Researcher: The target is holo-[acyl-carrier-protein] synthase from the Terrabacteria group, and the starting design is a 74-residue minibinder.

Target sequence: MIVAVGVDVVEMGRIRESLRRRGNRLAERILGAAEKKQYAARRDPVAFLAGRFAAKEAVAKALGTGIGKVGFQEIEIAGGRGAPEVRLSGKAAEVAGERGIVKWHLSLSHGRETAVAFVVAEGVGHREAD

Starting design: SDDEDEEDEEALVAAARRLKRVFRRMEEREAAGGLPPAELQRFIRELAEHAETIVRIVEKNPKLAKKAARILNQ

Modelled complex:
Amino acid sequence: MIVAVGVDVVEMGRIRESLRRRGNRLAERILGAAEKKQYAARRDPVAFLAGRFAAKEAVAKALGTGIGKVGFQEIEIAGGRGAPEVRLSGKAAEVAGERGIVKWHLSLSHGRETAVAFVVAEGVGHREAD
Amino acid sequence: SDDEDEEDEEALVAAARRLKRVFRRMEEREAAGGLPPAELQRFIRELAEHAETIVRIVEKNPKLAKKAARILNQ
């Protein structure tokens, strides 16, 4: 059962400018511990940050909260041999549980000027809300 | 040129509309009885194709980056 979808687009120029101004503070705001390890090894930090930012915004939109009520640190984009995996904690996990979400499909695409992320949230086939 | 910018903008709007239409088709198909895994993967591939088209249009015409974000982040 498809519970929710989300899409987000990020301007690379805004990420470049923010990284120039704020340095590591931007990465600290967006990335969790595991993602920071990947970030430190990246040759193109702007593309990595833009992709993670877009992905986490798309997840938050699918949750119906946006970033604010759920934080960037509560949404982890985990690496693997296949497609990236969405892992949730804290308030994000609570909201996902309340909506019956059990699986995420995440897609990222980017060029030099923009990154686009979309997500599809699958849940159990229950339509009633308590 | 201004004519080329207008054409690129129209192409961007069309790609964004197509992406949103795929979301609506997925919702309609789900409501009509659910999506088998193979059909879900086809919709995901369609979404990815439109997202990639948006990226290519903005790569060609970087002025459109803000408009792409404005259209799709709503």
């Amino acid at each position: 059962m498809i519970v929710a979808v989300g899409v987000d687009v990020v301007e690379m120029g805004r990420i470049r400018e923010s990284l120039r101004r704020r340095g590591n503070r931007l990465a600290e705001r967006i990335l969790g511990a595991a993602e920071k390890k990947q970030y430190a090894a990246r040759r193109d930090p702007v593309a990595f940050l833009a992709g993670r930012f877009a992905a986490k915004e798309a997840v938050a939109k699918a949750l119906g909260t946006g970033i604010g009520k759920v934080g960037f640190q509560e949404i982890e984009i985990a690496g693997g041999r296949g497609a990236p995996e969405v892992r949730l904690s804290g308030k994000a996990a609570e909201v996902a549980g309340e909506r019956g979400i059990v699986k995420w499909h995440l897609s990222l695409s980017h060029g030099r000027e923009t990154a686009v992320a979309f997500v599809v949230a699958e849940g159990v086939g229950h339509r009633e809300a308590d | 040129s201004d004519d080329e910018d207008e054409e690129d903008e129209e192409a961007l709007v069309a790609a964004a509309r197509r992406l949103k239409r795929v979301f609506r088709r997925m919702e309609e198909r789900e409501a009509a009885g659910g999506l088998p895994p193979a059909e879900l993967q086809r919709f995901i591939r369609e979404l990815a194709e439109h997202a990639e088209t948006i990226v290519r249009i903005v790569e060609k015409n970087p002025k459109l980056a803000k408009k792409a974000a404005r259209i799709l982040n709503q």

Where does it sit?

Modeller: The binder's three helices cover a sheet on the target, with hydrophobic I2, V5, V7, V9, V116, F118 and V120 beside polar H105, S107 and S109, and the G111–E113 loop at one edge. All structures and binding outcomes here are computed predictions, not measurements.

Researcher: Binder E30 touches target M1 and hydrogen-bonds to the I2 backbone, while binder A69 rests on V9. What does E30A/A69T do?

Modeller: It ranks lower than the start. T69 keeps V9 and A30 still touches I2, but the hydrogen bond disappears, which may be the cost.

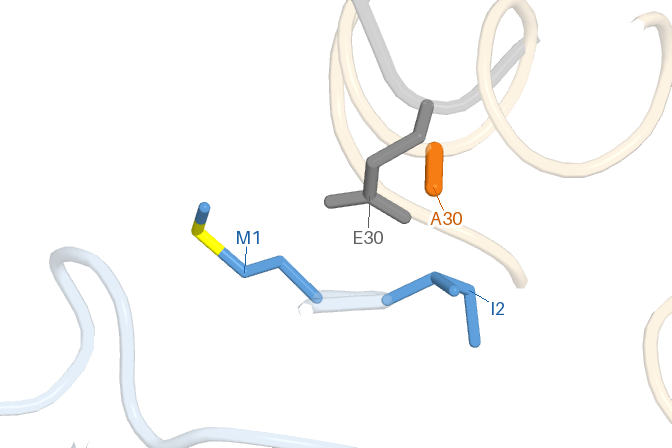
E30A beside target M1 and I2, with the old side chain gray, the new one orange and target residues blue. The close-ups each come from a single predicted structure, whose polar contacts are dashed; some don't hold up in repeat predictions, and the text doesn't count them.

Researcher: And V58Y/A69S/L72F? Binder V58 lies against target T114, and A69 and L72 against V9.

Modeller: Predicted binding is far weaker, and the mutant has no reliable placement. The aromatic rings may be too bulky, though no replacement is isolated.

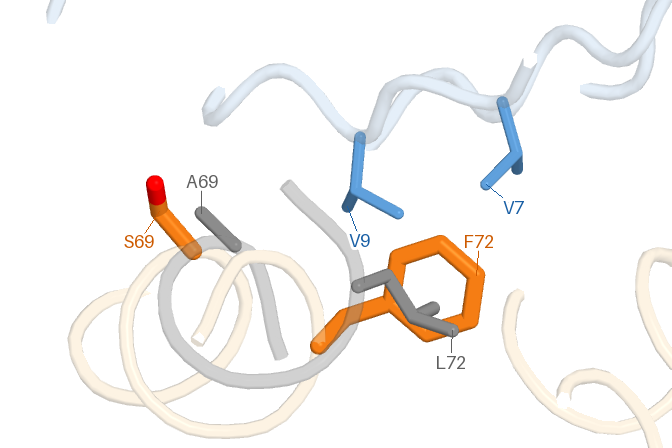
L72F and A69S near target V7 and V9.

Researcher: In A48V/E52G/A68R, the old residues sit on target F118, graze S109 and graze V9, respectively.

Modeller: This mutant underperforms badly in silico, with no dependable pose. Glycine could loosen the helix, or the larger side chains could crowd the interface.

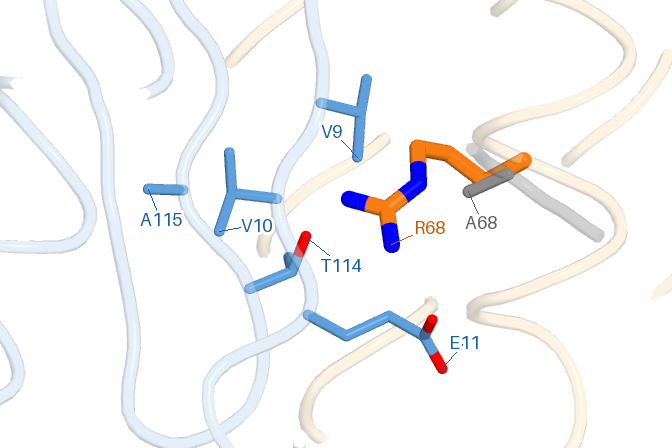
A68R, overlaid on the earlier design's pose, near target V9, E11 and T114.

Researcher: What about Q41E/V55A/L72A? Binder Q41 brushes target H105, V55 covers S109, H110, T114 and V116, and L72 meets V9.

Modeller: Predicted affinity falls sharply, and the pose is uncertain. Trimming two hydrophobic side chains plausibly removes too much packing.

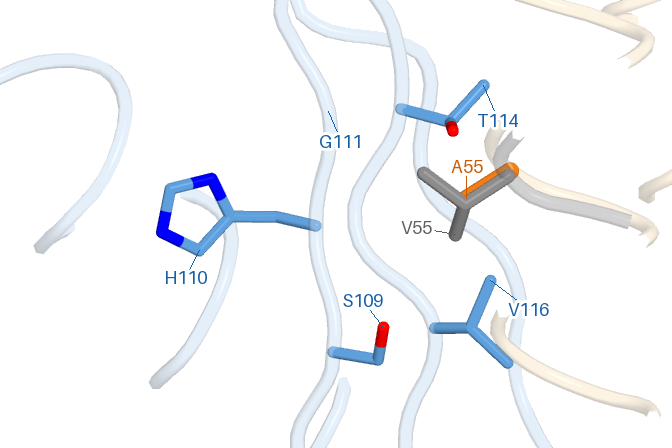
V55A near target S109, H110, T114 and V116.

Researcher: E27I/I44L changes binder E27, which has no stable target contact, and I44, which touches target H105 and F118.

Modeller: It ranks higher and becomes the best design so far. L44 keeps H105 and trades F118 for V120, while I27 still has no stable contact. Leucine may fit the sheet better, but the replacements share the credit.

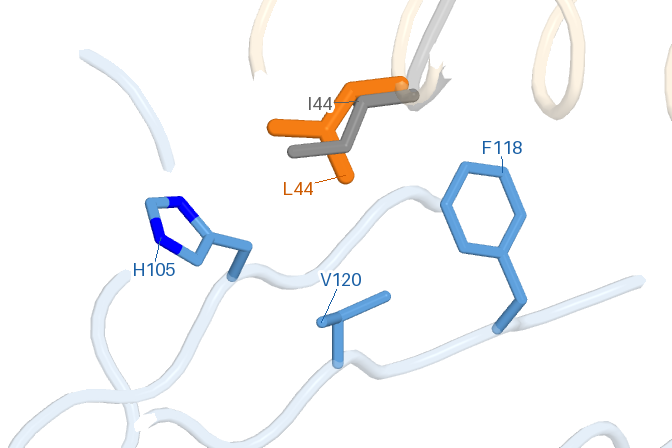
I44L among target H105, F118 and V120.

Researcher: On that design, binder A51 contacts just target V116. How does A51K fare?

Modeller: The modelled interaction gets stronger, so K51 is carried forward. It hydrogen-bonds to target S107 and S109 and lies along L108, V116 and F118. Lysine's long stem and polar tip probably suit this mixed surface, outweighing the loss of binder A48's packing on F118 and N73's bond to target K61.

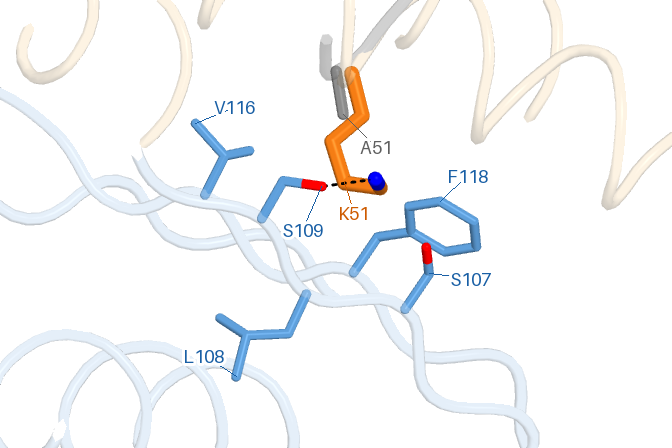
A51K with target S107, L108, S109, V116 and F118.

Researcher: Then F23A/E30S/L47M? Binder F23 spans target V5, G6 and V7, E30 touches M1 and bonds to I2, and L47 meets F118.

Modeller: The mutant outperforms its parent in silico and is now the best design so far. A23 retains V5, S30 keeps the backbone bond to I2, and M47 stays on F118. Binder I27 now reaches V5, and the A48 and N73 contacts return. Removing the ring may let the helices settle closer, although the three changes can't be separated.

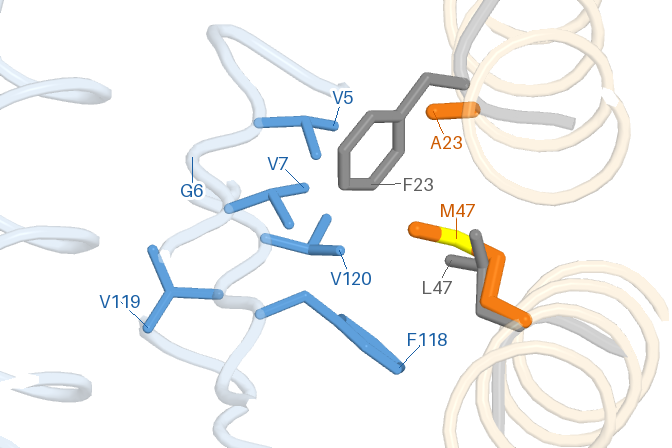
F23A and L47M near target V5, V7, F118 and V120.

Researcher: Binder M47 rests on target F118, and E59 packs against R112 and bonds to its backbone. What follows from M47F/E59G?

Modeller: It ranks far below the best design so far. F47 spreads over V5, F118 and V120, but A48 loses F118 and G59 only skims R112. Losing the hold on the loop may outweigh the added packing.

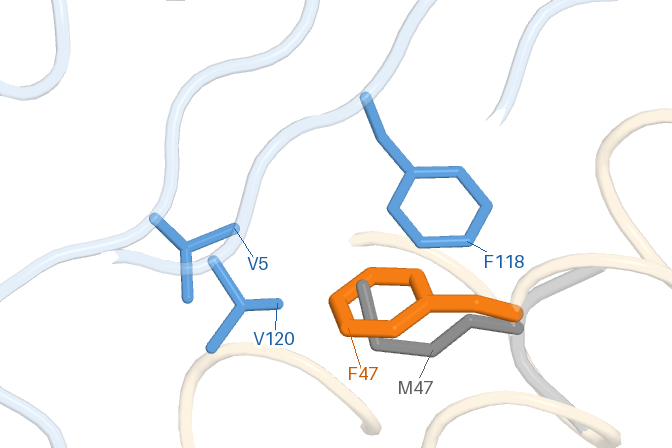
M47F beside target V5, F118 and V120.

Researcher: Consider M26L/K51E/E59D. Binder M26 touches target I2 and V120, K51 bonds to S107 and S109, and E59 holds R112.

Modeller: Predicted binding is about the same, so none is kept. L26 makes the same contacts, E51 preserves the packing and the S107 bond, and D59 bonds to the backbones of R112 and E113. Reach and polarity seem to matter more than charge at position 51.

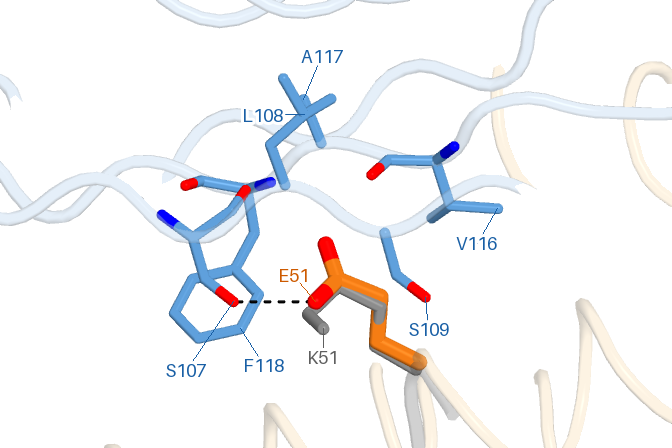
K51E with target S107, S109, V116 and F118.

Researcher: And A23V/M26I/E59L, where the old residues contact target V5, the I2/V120 pair and R112, respectively?

Modeller: The modelled interaction gets much weaker, with no trustworthy pose. Leucine's side chain cannot hydrogen-bond to the loop, and beta-branched valine and isoleucine may sit poorly in the binder's first helix.

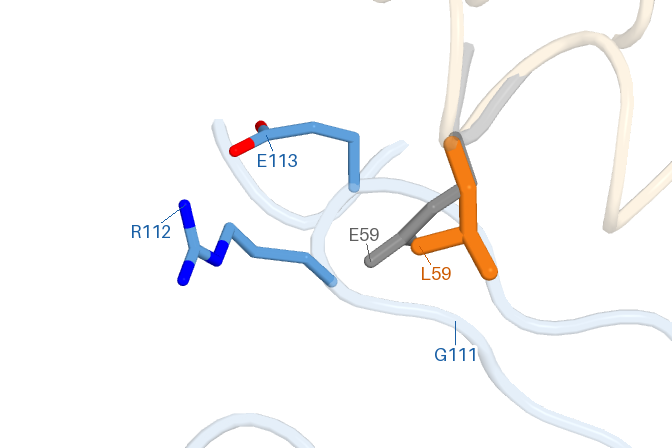
E59L near target G111, R112 and E113.

Researcher: In L19A/L44I, binder L19 only grazes target V7 and F118, while L44 meets H105 and V120.

Modeller: Predicted affinity falls steeply. A19 has no stable target contact, and I44 swaps V120 for F118. That fits a preference for leucine at 44, though L19 might also support the binder's fold.

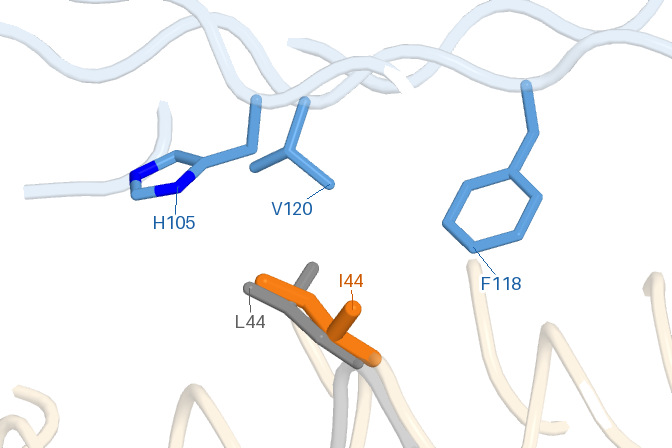
L44I among target H105, F118 and V120.

Researcher: What of L35W/A68E? Binder L35 touches target I2 from a loop, and A68 brushes V9.

Modeller: It ranks lower. W35 keeps I2, and E68 packs on V9 and bonds to T114. However, binder K51, V55 and V58 lose contact with L108, S109 and T114, suggesting that the central helix shifts.

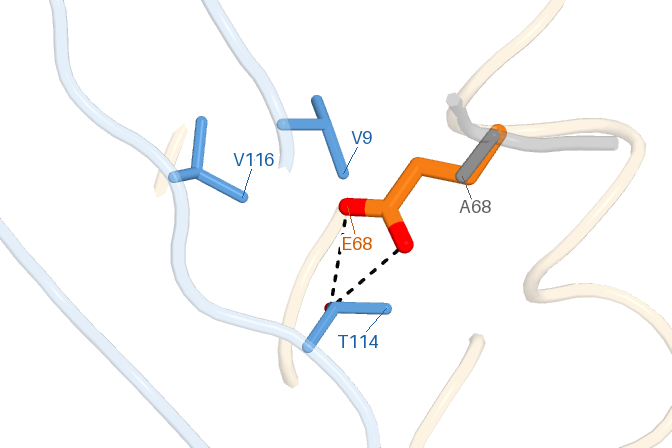
A68E near target V9, T114 and V116.

Researcher: Binder L40 lies on target H105, and N73 touches D8 and bonds to K61 and the V9 backbone. How does L40K/N73R do?

Modeller: Predicted binding is much weaker. K40 adds a salt bridge to target E122, but R73 loses asparagine's bonds and sits near the positive R14. Those lost bonds and the repulsion probably dominate.

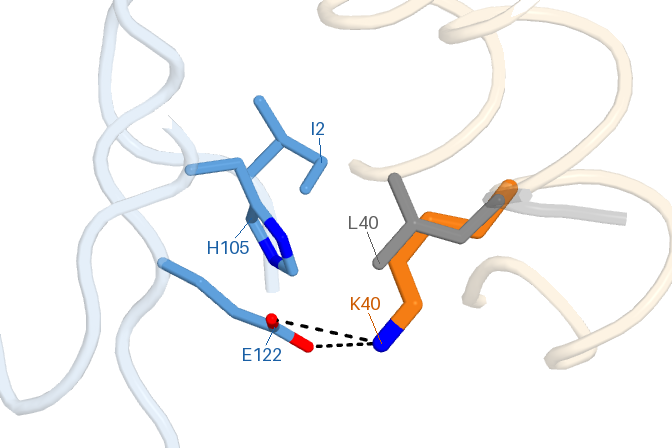
L40K with target I2, H105 and E122.

Researcher: Does K66T matter, given that binder K66 just skims target E11?

Modeller: The ranking is essentially level, and K66 stays. T66 hydrogen-bonds to E11, but such a bond at the rim may gain little over one to water.

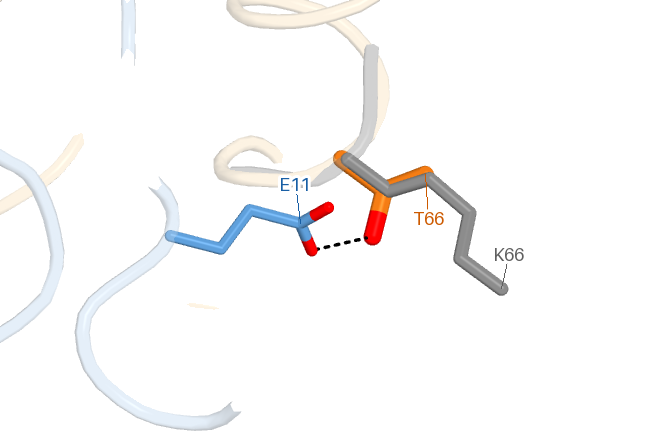
K66T beside target E11.

Researcher: How about L19Y, replacing the leucine that grazes target V7 and F118?

Modeller: It underperforms in silico. Y19 packs against both, yet binder A23 loses V5 and K51 loses L108. The ring may prop the surfaces apart.

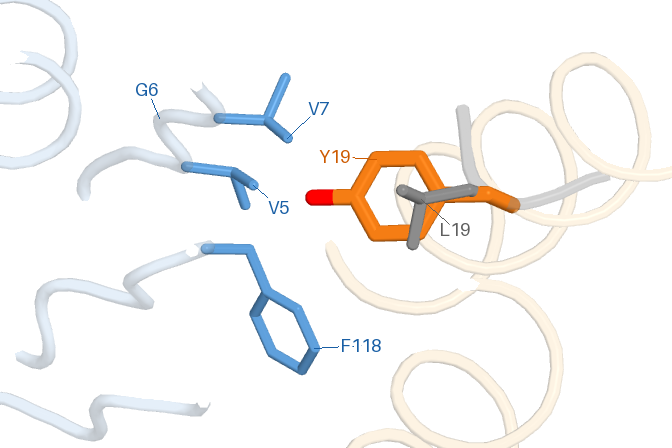
L19Y near target V5, V7 and F118.

Researcher: In M26Y/L40R/L72F, binder M26 meets target I2 and V120, L40 meets H105, and L72 meets V7 and V9.

Modeller: It ranks far lower and finds no convincing pose. All three side chains grow, so crowding is plausible. Both mutants with L72F fare this way, though neither isolates it.

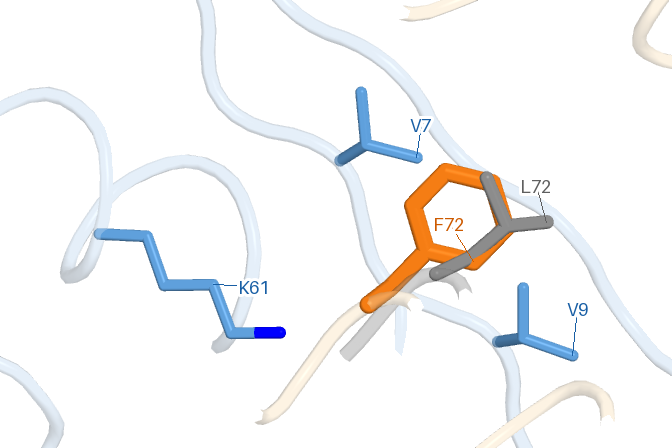
L72F near target V7, V9 and K61.

Researcher: And K51E/E59D with M26 retained? The old side chains bond to target S107 and S109, and to the R112 backbone.

Modeller: Predicted affinity holds steady, and the best design so far stands. E51 again bonds to S107 and D59 to the loop backbone, so these appear to be workable alternatives. The matching result also suggests that M26L is neutral.

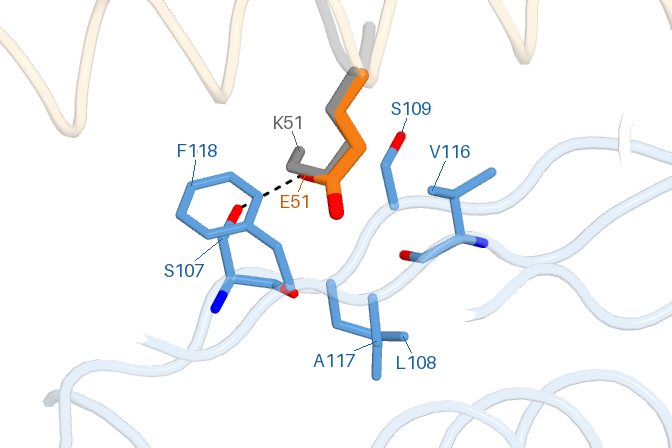
K51E beside target S107, L108, S109 and F118.

Researcher: What does V55A do alone? Binder V55 covers target S109, H110 and V116.

Modeller: The modelled interaction gets weaker. A55 only brushes T114 and V116, and K51 loses L108, although E59 gains a bond to the E113 backbone. Alanine seems too small to fill this spot.

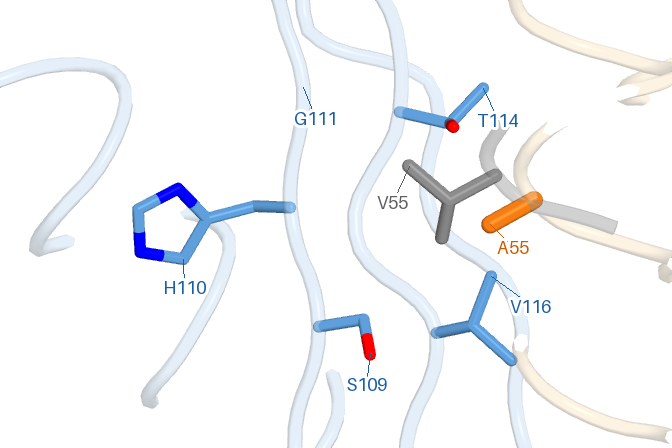
V55A against target S109, H110, T114 and V116.

Researcher: Which design is best overall?

Modeller: The one carrying F23A/E27I/E30S/I44L/L47M/A51K. It ranks far higher than the start, with a confidently predicted interface.

Final design: SDDEDEEDEEALVAAARRLKRVARRMIERSAAGGLPPAELQRFLREMAEHKETIVRIVEKNPKLAKKAARILNQ

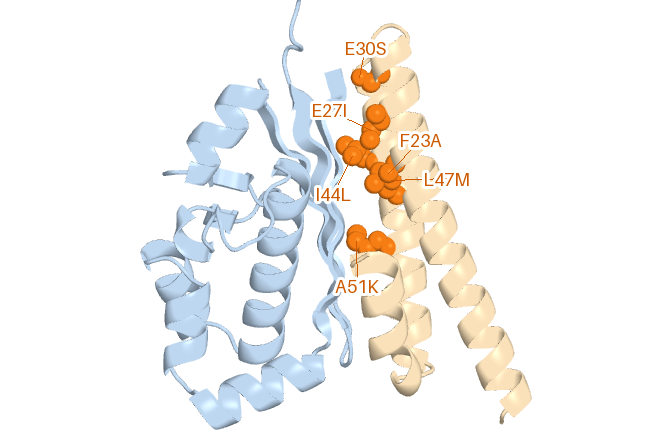
The final complex, with the target pale blue, the binder pale orange and side chains that differ from the start as orange spheres.

Researcher: So what does this target want from a binder?

Modeller: The predictions favor a long, polar-tipped side chain at binder position 51, reaching target S107 and S109 across V116 and F118. Around it they favor moderate hydrophobic residues: V55 on V116, L44 on V120, M47 on F118, M26 and I27 on I2, and L72 on V7 and V9, with a small A23 over V5. At the edges they favor hydrogen bonds to target backbone, from S30 to I2, an acidic residue at 59 to R112, and N73 to V9.

They disfavor shrinking V55 and putting tyrosine at 19. Less certainly, since these changes come in groups, they disfavor aromatic rings at 26, 58 or 72, a positive charge near target R14, and giving up the backbone bonds. Extra contacts do not reliably improve predicted binding when existing ones are lost.